Biochemist: A loop phenylalanine stands out in this largely polar site on a glutaredoxin domain-containing protein from Candidatus Schekmanbacteria.

The target's sequence is: MNYDGILFLLRNDKKFCPNCEELRSIWLQNNLSKKIEIKHIDWEDRSEVIKALGEKGCPQFQILTDDKIPGIEVKEYNRNRYLTSVYDISLWWNKKYGAPVRASKE

The starting minibinder, 80 residues long, is: NLTEEEREEQKRAIYRFLVNFLKMFAKELKENATSREERKKIAKRHFKVFKRIVERAVKKGLLSEEQAEKFLEAFFKIAQ

This is the structural model for those sequences.
């Protein structure tokens, strides 16, 4: 399966992450499962996302395509391109797929 | 592009998602709200997200307005 990106979401075993759930809802509502893979991160074991993107936060979205979308500042770690805010991620999805954008940069 | 069957499965998936969101929200309040004031702060933050999810679902035709009202009422009952 050729994905356009990987969405790293916190598994909510011990902590509830509303931002993660907002992105999961957009992913579900807009049929992004064939375009974006979800990987679940345990609260207590962030090694997979740290190895990939250099940061332990969730949600994070790794871009696997060469797309450059104006107005979005893409972060880089070991040549991996990624986004860390719900606004930036939803805007990237909006420009690529027409999915809705969160109303603010928050 | 979706068949009628695929669209109906999407509606069921969103419904289950919203139910699960409420379950996780209730769990967080029970386990992590140390005071009435903290409970209100947590609820306000989560409501912003929950409301956006519900409104988007209605806009896409995946949730009826009547269902949305019931989900919002359920959220407020949990938040109290």
């Amino acid at each position: 399966m050729n994905y356009d990106g990987i969405l790293f979401l916190l598994r909510n075993d011990k902590k509830f992450c509303p931002n993660c759930e907002e992105l999961r809802s957009i992913w579900l509502q807009n049929n992004l499962s064939k375009k974006i893979e979800i990987k679940h991160i345990d609260w207590e074991d962030r090694s997979e996302v740290i190895k990939a993107l250099g940061e332990k936060g969730c949600p994070q979205f790794q871009i696997l395509t060469d797309d450059k979308i104006p107005g979005i500042e893409v972060k880089e770690y070991n040549r991996n391109r990624y986004l860390t805010s719900v606004y930036d991620i939803s805007l990237w999805w909006n420009k690529k797929y027409g999915a809705p954008v969160r109303a603010s940069k928050e | 592009n979706l068949t009628e069957e695929e669209r109906e499965e999407q509606k069921r998936a969103i419904y289950r998602f919203l139910v699960n969101f409420l379950k996780m929200f209730a769990k967080e309040l029970k386990e992590n709200a140390t005071s009435r004031e903290e409970r209100k702060k947590i609820a306000k933050r989560h409501f912003k997200v929950f409301k956006r999810i519900v409104e988007r679902a209605v806009k896409k035709g995946l949730l009826s307005e009547e269902q949305a009202e019931k989900f919002l009422e359920a959220f407020f009952k949990i938040a109290q």

How do they meet?

Structural biologist: All structures and binding outcomes here are computed predictions, with no experimental measurement behind them. Two binder helices lie across that phenylalanine, Phe16, and the adjoining target helix, which carries Glu22, Leu28 and Gln29. Each mutant builds on the current lead, initially this starting binder.

Biochemist: Take F17T+R52K. Phe17 rests against the target's Glu21, Arg24, Ser25 and Leu28, and Arg52 forms a salt bridge with its Glu22. What happens?

Structural biologist: The modelled interface deteriorates sharply, and no reliable pose emerges. Threonine covers less surface and lysine offers fewer hydrogen bonds, so either mutation could be responsible.

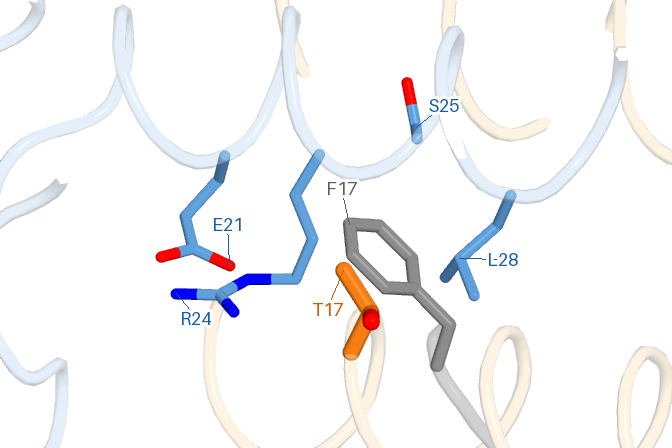
F17T, with the old side chain gray, the new one orange, and target residues Glu21, Arg24, Ser25 and Leu28 blue. The close-ups each come from a single predicted structure, whose polar contacts are dashed; the text follows the consensus of the predictions, so the two can differ.

Biochemist: What about T3S, at a loop position with no lasting target contact?

Structural biologist: The modelled interface is essentially unchanged. Serine finds no steady partner either.

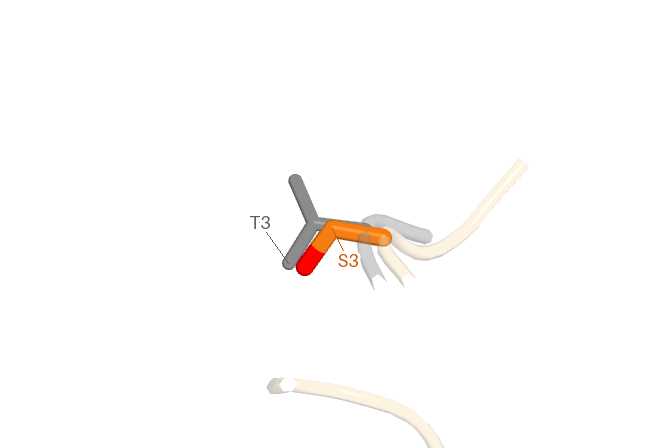
T3S, with no target residue near enough to draw.

Biochemist: In L2F+R56A, Leu2 starts against the target's Asn31, while Arg56 pairs with its Glu22 and touches its Pro100. How does that fare?

Structural biologist: The modelled interface deteriorates. Phe2 keeps the Asn31 contact, but Ala56 only grazes the target's Gln29. A new backbone hydrogen bond from binder Ala57 to Gln29 apparently cannot replace the salt bridge.

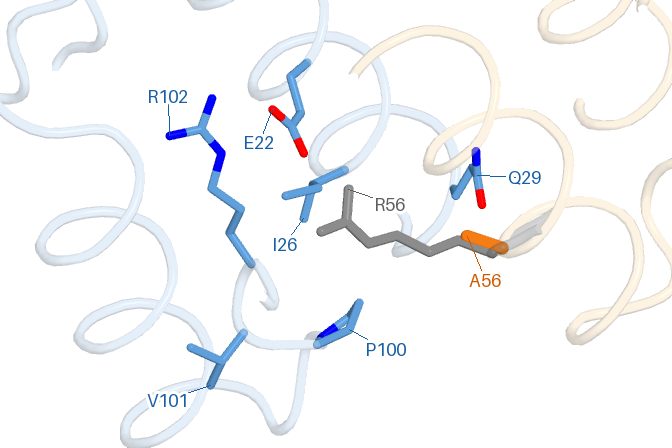
R56A near target residues Glu22, Gln29 and Pro100.

Biochemist: And L62R, where a loop leucine leans on the target's Gln29?

Structural biologist: The modelled interface holds level. Arg62 hydrogen-bonds to Gln29's backbone and binder Ala13 meets target Leu28, but the binder's Leu2, Gln10 and Ile14 lose contacts. The changes seem to cancel.

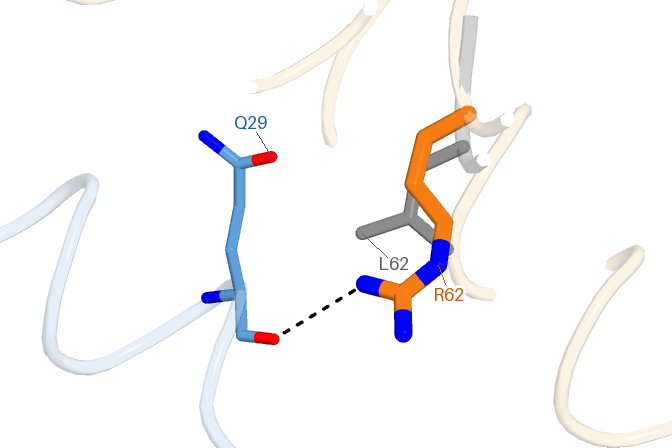
L62R beside target residue Gln29.

Biochemist: What of I14Q+A57H? Ile14 sits on the target's Leu28 and Gln29, and Ala57 just brushes the latter.

Structural biologist: There is a large deterioration in the modelled interface, with no dependable placement. Glutamine may weaken a nonpolar contact, or histidine may crowd Gln29.

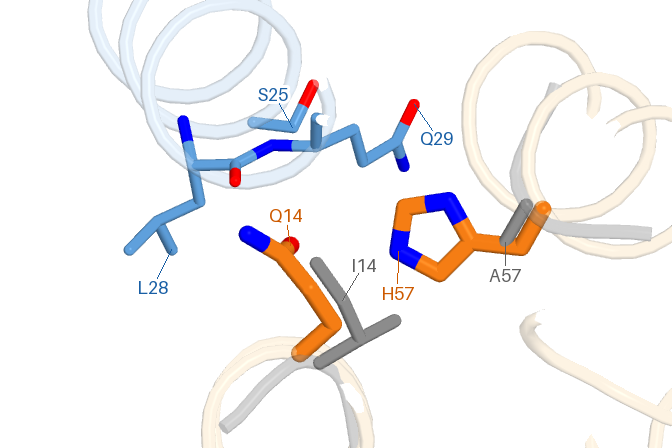
I14Q+A57H laid onto the earlier pose, with target residues Ser25, Leu28 and Gln29.

Biochemist: How about H46W+R56S? His46 lies on the target's Phe16 and Pro18, and Arg56 reaches its Glu22 and Pro100.

Structural biologist: This mutant's modelled interface deteriorates. Trp46 keeps histidine's partners, while Ser56 and the binder's Ala57 backbone hydrogen-bond to target Gln29. The missing salt bridge is again a plausible cause, though it is not isolated.

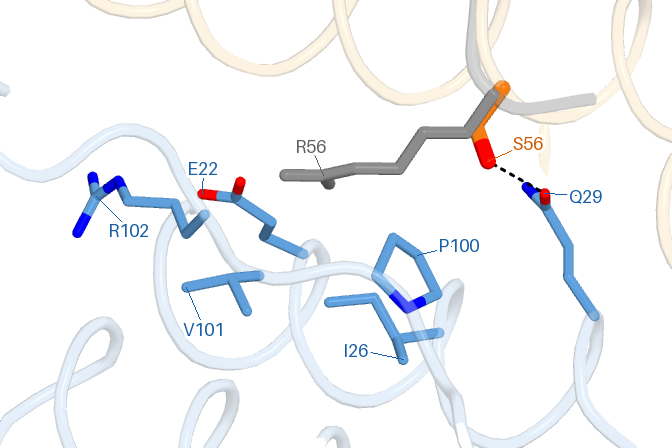
R56S near target residues Glu22, Gln29 and Pro100.

Biochemist: Does L2H, replacing the leucine on the target's Asn31, matter?

Structural biologist: It leaves the modelled interface about as good as before. His2 has no persistent contact, suggesting that this one is dispensable.

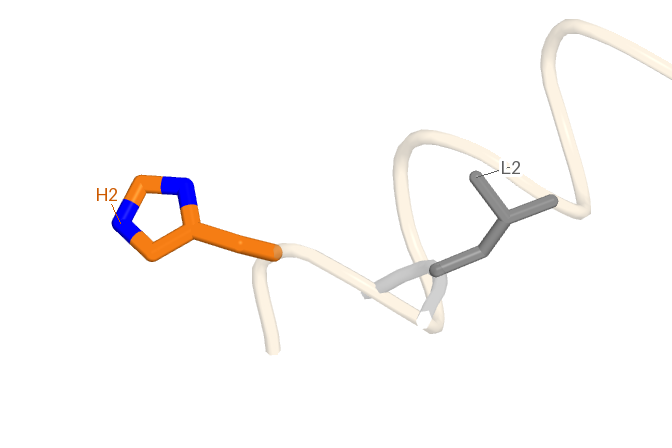
L2H, with the old binder laid onto the new pose and no target residue near enough to draw.

Biochemist: What about R52Q? Arg52 pairs with the target's Glu22 but also sits near its positively charged Arg102.

Structural biologist: The modelled interface deteriorates severely, and the binder cannot be placed with confidence. Neutral glutamine cannot form the salt bridge, which probably matters more than any repulsion from Arg102.

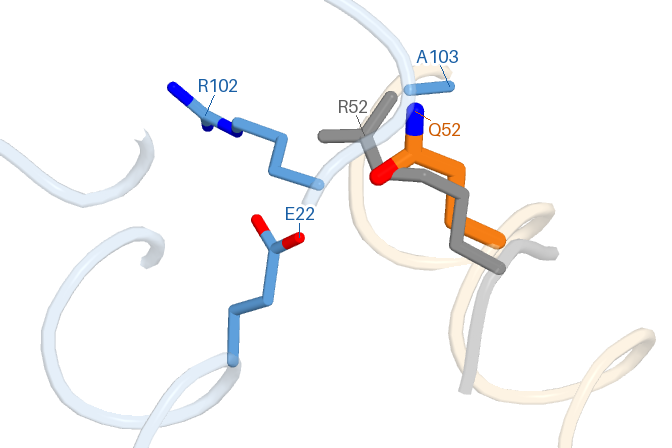
R52Q with target residues Glu22, Arg102 and Ala103.

Biochemist: And R56Y, at the arginine touching the target's Glu22 and Pro100?

Structural biologist: That mutation alone makes the modelled interface deteriorate greatly, leaving no trustworthy pose. The alanine and serine mutants also lose the charge yet suffer less, so the rigid ring may fit poorly as well.

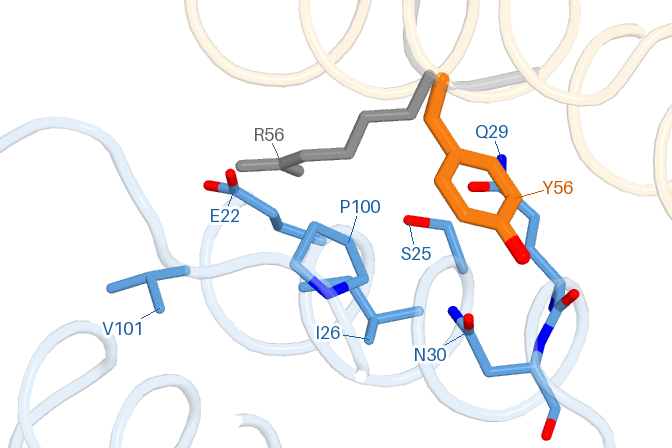
R56Y laid onto the earlier pose, near target residues Glu22, Ile26 and Pro100.

Biochemist: M24W+R52I replaces the methionine on the target's Asn12 and Phe16, plus an arginine paired with its Glu22. What follows?

Structural biologist: A steep deterioration of the modelled interface, without a credible pose. Given R52Q, losing the arginine could suffice, so tryptophan's effect stays unknown.

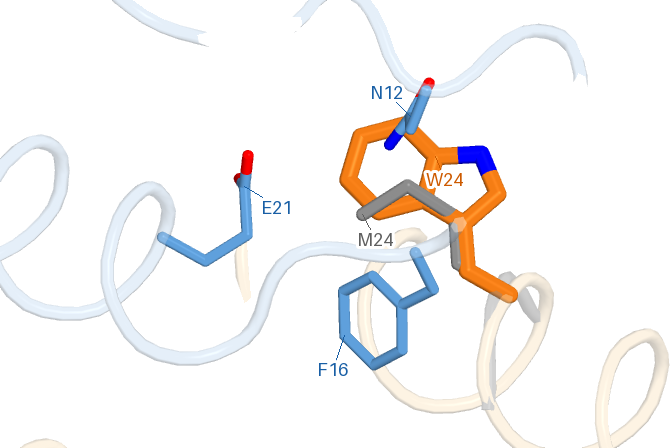
M24W laid onto the earlier pose, with target residues Asn12, Phe16 and Glu21.

Biochemist: What about F25I+K60N? Phe25 skims the target's Phe16, while Lys60 lies along its Gln29 and hydrogen-bonds to its Asn30.

Structural biologist: The modelled interface deteriorates badly. Ile25 settles against Phe16, and Asn60 and the binder's Ala57 backbone hydrogen-bond to Gln29. However, the Asn30 bond disappears and binder Ile53 leaves target Glu22, perhaps because the second helix sits differently.

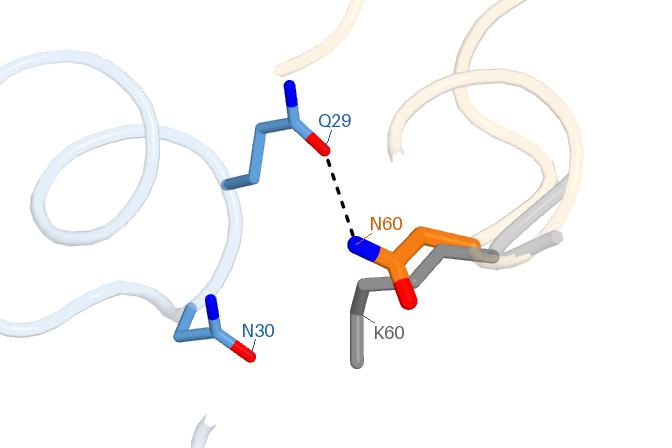
K60N with target residues Gln29 and Asn30.

Biochemist: And E28F+K30R? Glu28 hardly reaches the target's Phe16, and Lys30 has no steady partner.

Structural biologist: The modelled interface improves, making this the current lead. Phe28 presses against Phe16, while Arg30 still has no stable target contact. An aromatic ring probably suits that nonpolar neighbour better than a carboxylate, although neither mutation is seen alone.

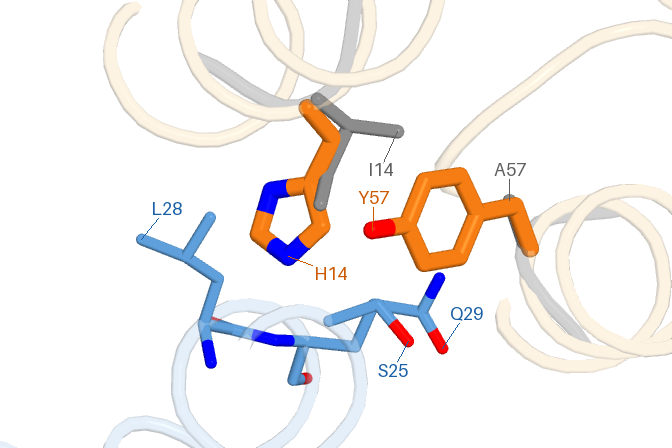
E28F+K30R with target residue Phe16.

Biochemist: On that background, what does R56E+K60R do? Arg56 pairs with the target's Glu22 and touches its Ile26 and Pro100; Lys60 meets its Gln29 and Asn30.

Structural biologist: The modelled interface deteriorates by a wide margin. Arg60 keeps lysine's contacts and adds a bond to Gln29's backbone, but Glu56 retains only Pro100, and binder Gln10 loses a hydrogen bond to target Asn31. Putting negative charge near Glu22 is the likeliest problem.

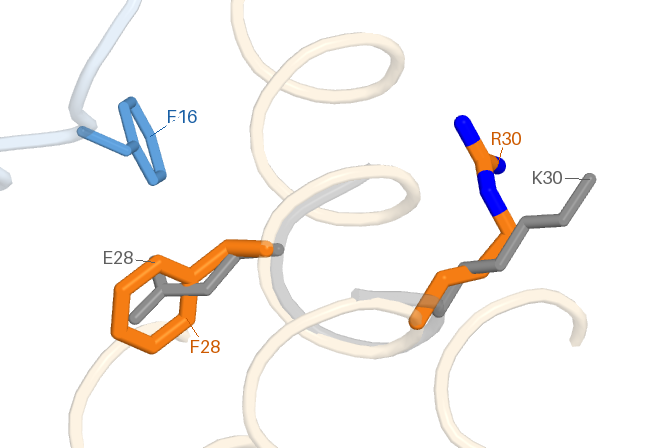
R56E+K60R near target residues Glu22, Gln29, Asn30 and Pro100.

Biochemist: What about F17L, at the ring spanning the target's Glu21, Arg24, Ser25 and Leu28?

Structural biologist: It improves the modelled interface and joins the current lead. Leu17 touches only Arg24 and Ser25, but the binder's Phe21, Met24 and Phe25 gain contacts with the target's Pro18, Asp13 and Phe16, respectively. A smaller but still hydrophobic side chain may let the first helix settle closer.

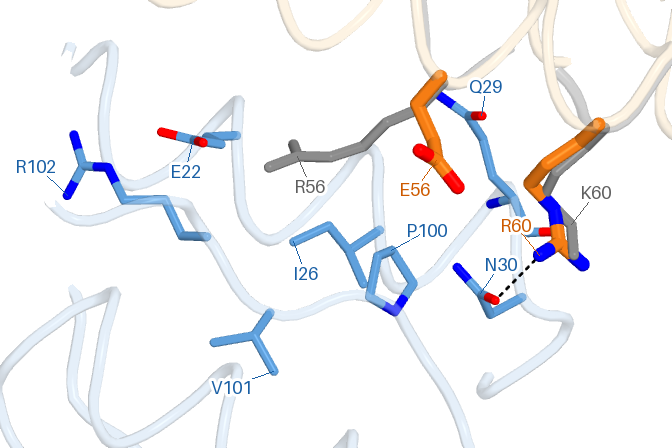
R56E+K60R near target residues Glu22, Gln29, Asn30 and Pro100.



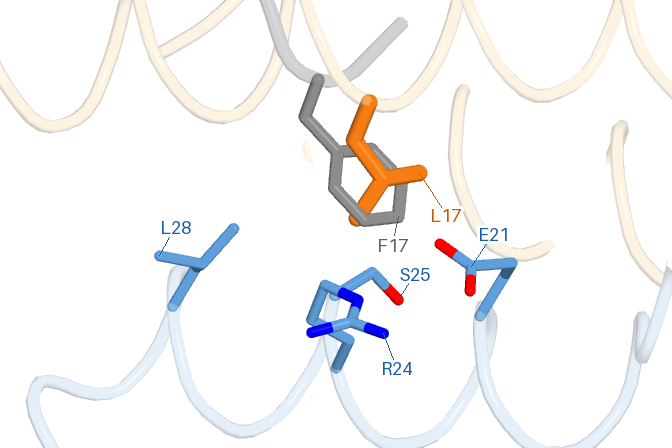
F17L with target residues Glu21, Arg24, Ser25 and Leu28.

Biochemist: And N20S, where asparagine grazes the target's Asn12?

Structural biologist: No real difference appears in the modelled interface's quality, so Asn20 stays. Ser20 hydrogen-bonds to Asn12, and binder Lys48 replaces Arg52 in a salt bridge with target Glu106, but binder Met24 loses target Asp13. It looks like an even trade.

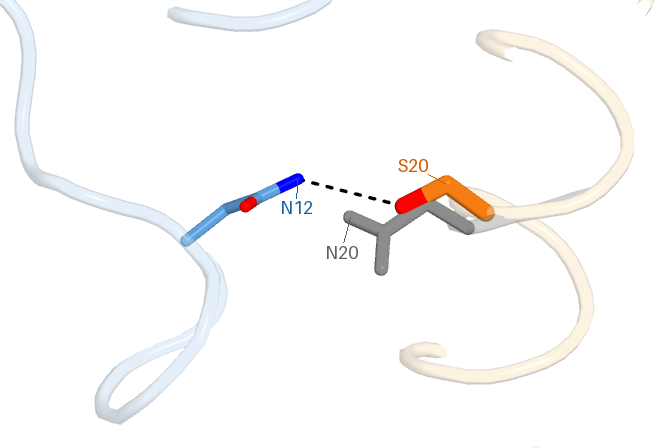
N20S beside target residue Asn12.

Biochemist: How does H46T+V49I fare? His46 covers the target's Phe16 and Pro18, and Val49 its Pro18 and Glu22.

Structural biologist: The modelled interface improves, and the current lead takes both mutations. Thr46 keeps only Phe16, while Ile49 has valine's partners. Isoleucine might fill the space better, but the contacts do not explain the gain.

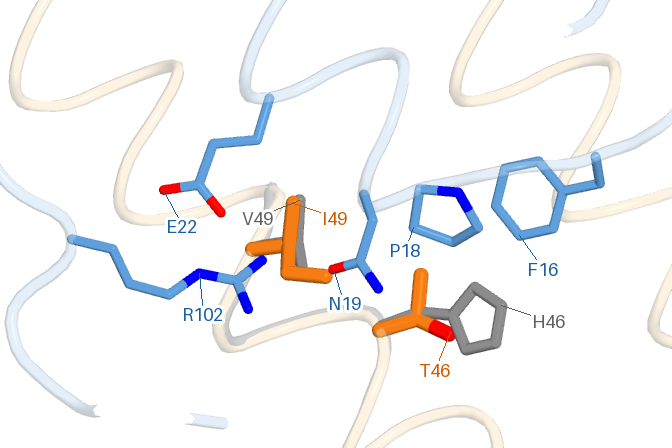
H46T+V49I near target residues Phe16, Pro18 and Glu22.

Biochemist: What does L2Q do, at the leucine against the target's Asn31?

Structural biologist: The modelled interface holds steady, and Leu2 remains. Gln2 hydrogen-bonds to Asn31, but this loop position seems tolerant of different chemistry.

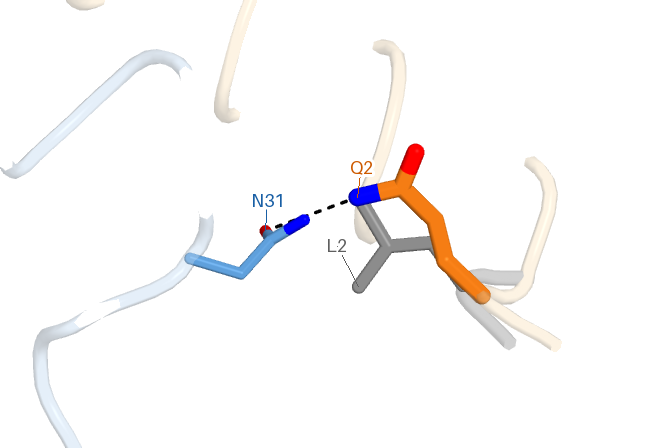
L2Q beside target residue Asn31.

Biochemist: And F28N+R52L? Phe28 rests on the target's Phe16, while Arg52 pairs with its Glu22 and lies against its Arg102.

Structural biologist: The modelled interface deteriorates heavily. Asn28 scarcely reaches Phe16, and Leu52 only brushes Glu22. The binder's Arg56 also loses its salt bridge, and its Gln10 loses a bond to the target's Gln29 backbone. Both the aromatic and the charged contacts probably contribute to the loss.

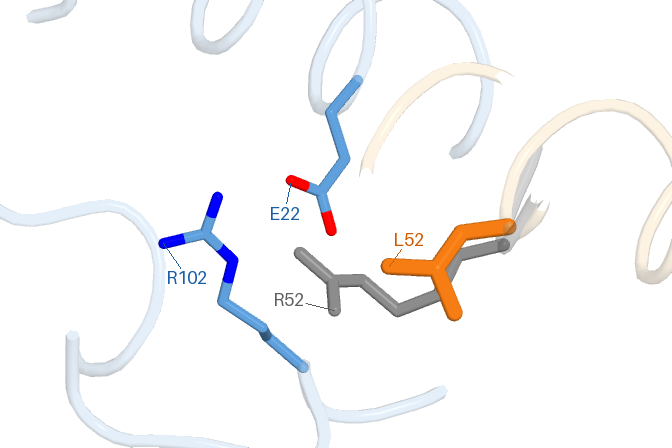
R52L with target residues Glu22 and Arg102.

Biochemist: Which design comes out best overall?

Structural biologist: The one carrying F17L+E28F+K30R+H46T+V49I, whose modelled interface is confidently predicted and greatly improved over the start.

Its sequence is: NLTEEEREEQKRAIYRLLVNFLKMFAKFLRENATSREERKKIAKRTFKIFKRIVERAVKKGLLSEEQAEKFLEAFFKIAQ

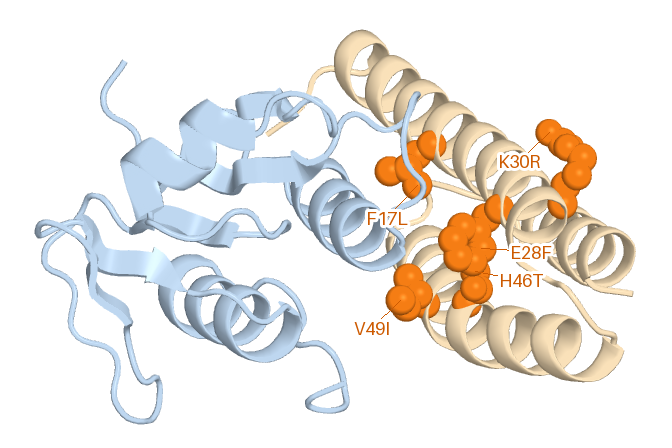
The final complex, with the target pale blue, the binder pale orange and side chains that differ from the start as orange spheres.

Biochemist: So what does this target want from a binder?

Structural biologist: The predictions favor arginines at binder positions 52 and 56, both paired with the target's Glu22. Every mutant replacing either has a poorer modelled interface. Around the target's Phe16 and Pro18, they favor a mostly hydrophobic cover from the binder's Phe21, Met24, Phe25, Phe28, Thr46 and Ile49.

Along the target helix, leucine is preferred to phenylalanine at binder position 17. The binder's Ile14 and Ile53 supply nonpolar packing, and its Gln10 and Lys60 supply hydrogen bonds, while loop positions 2, 3 and 62 appear forgiving. The predictions argue against removing or reversing the positive charge facing Glu22. Less certainly, since those mutations come in pairs, they also disfavor polar residues at binder positions 14 and 28 and bulky ones at 57.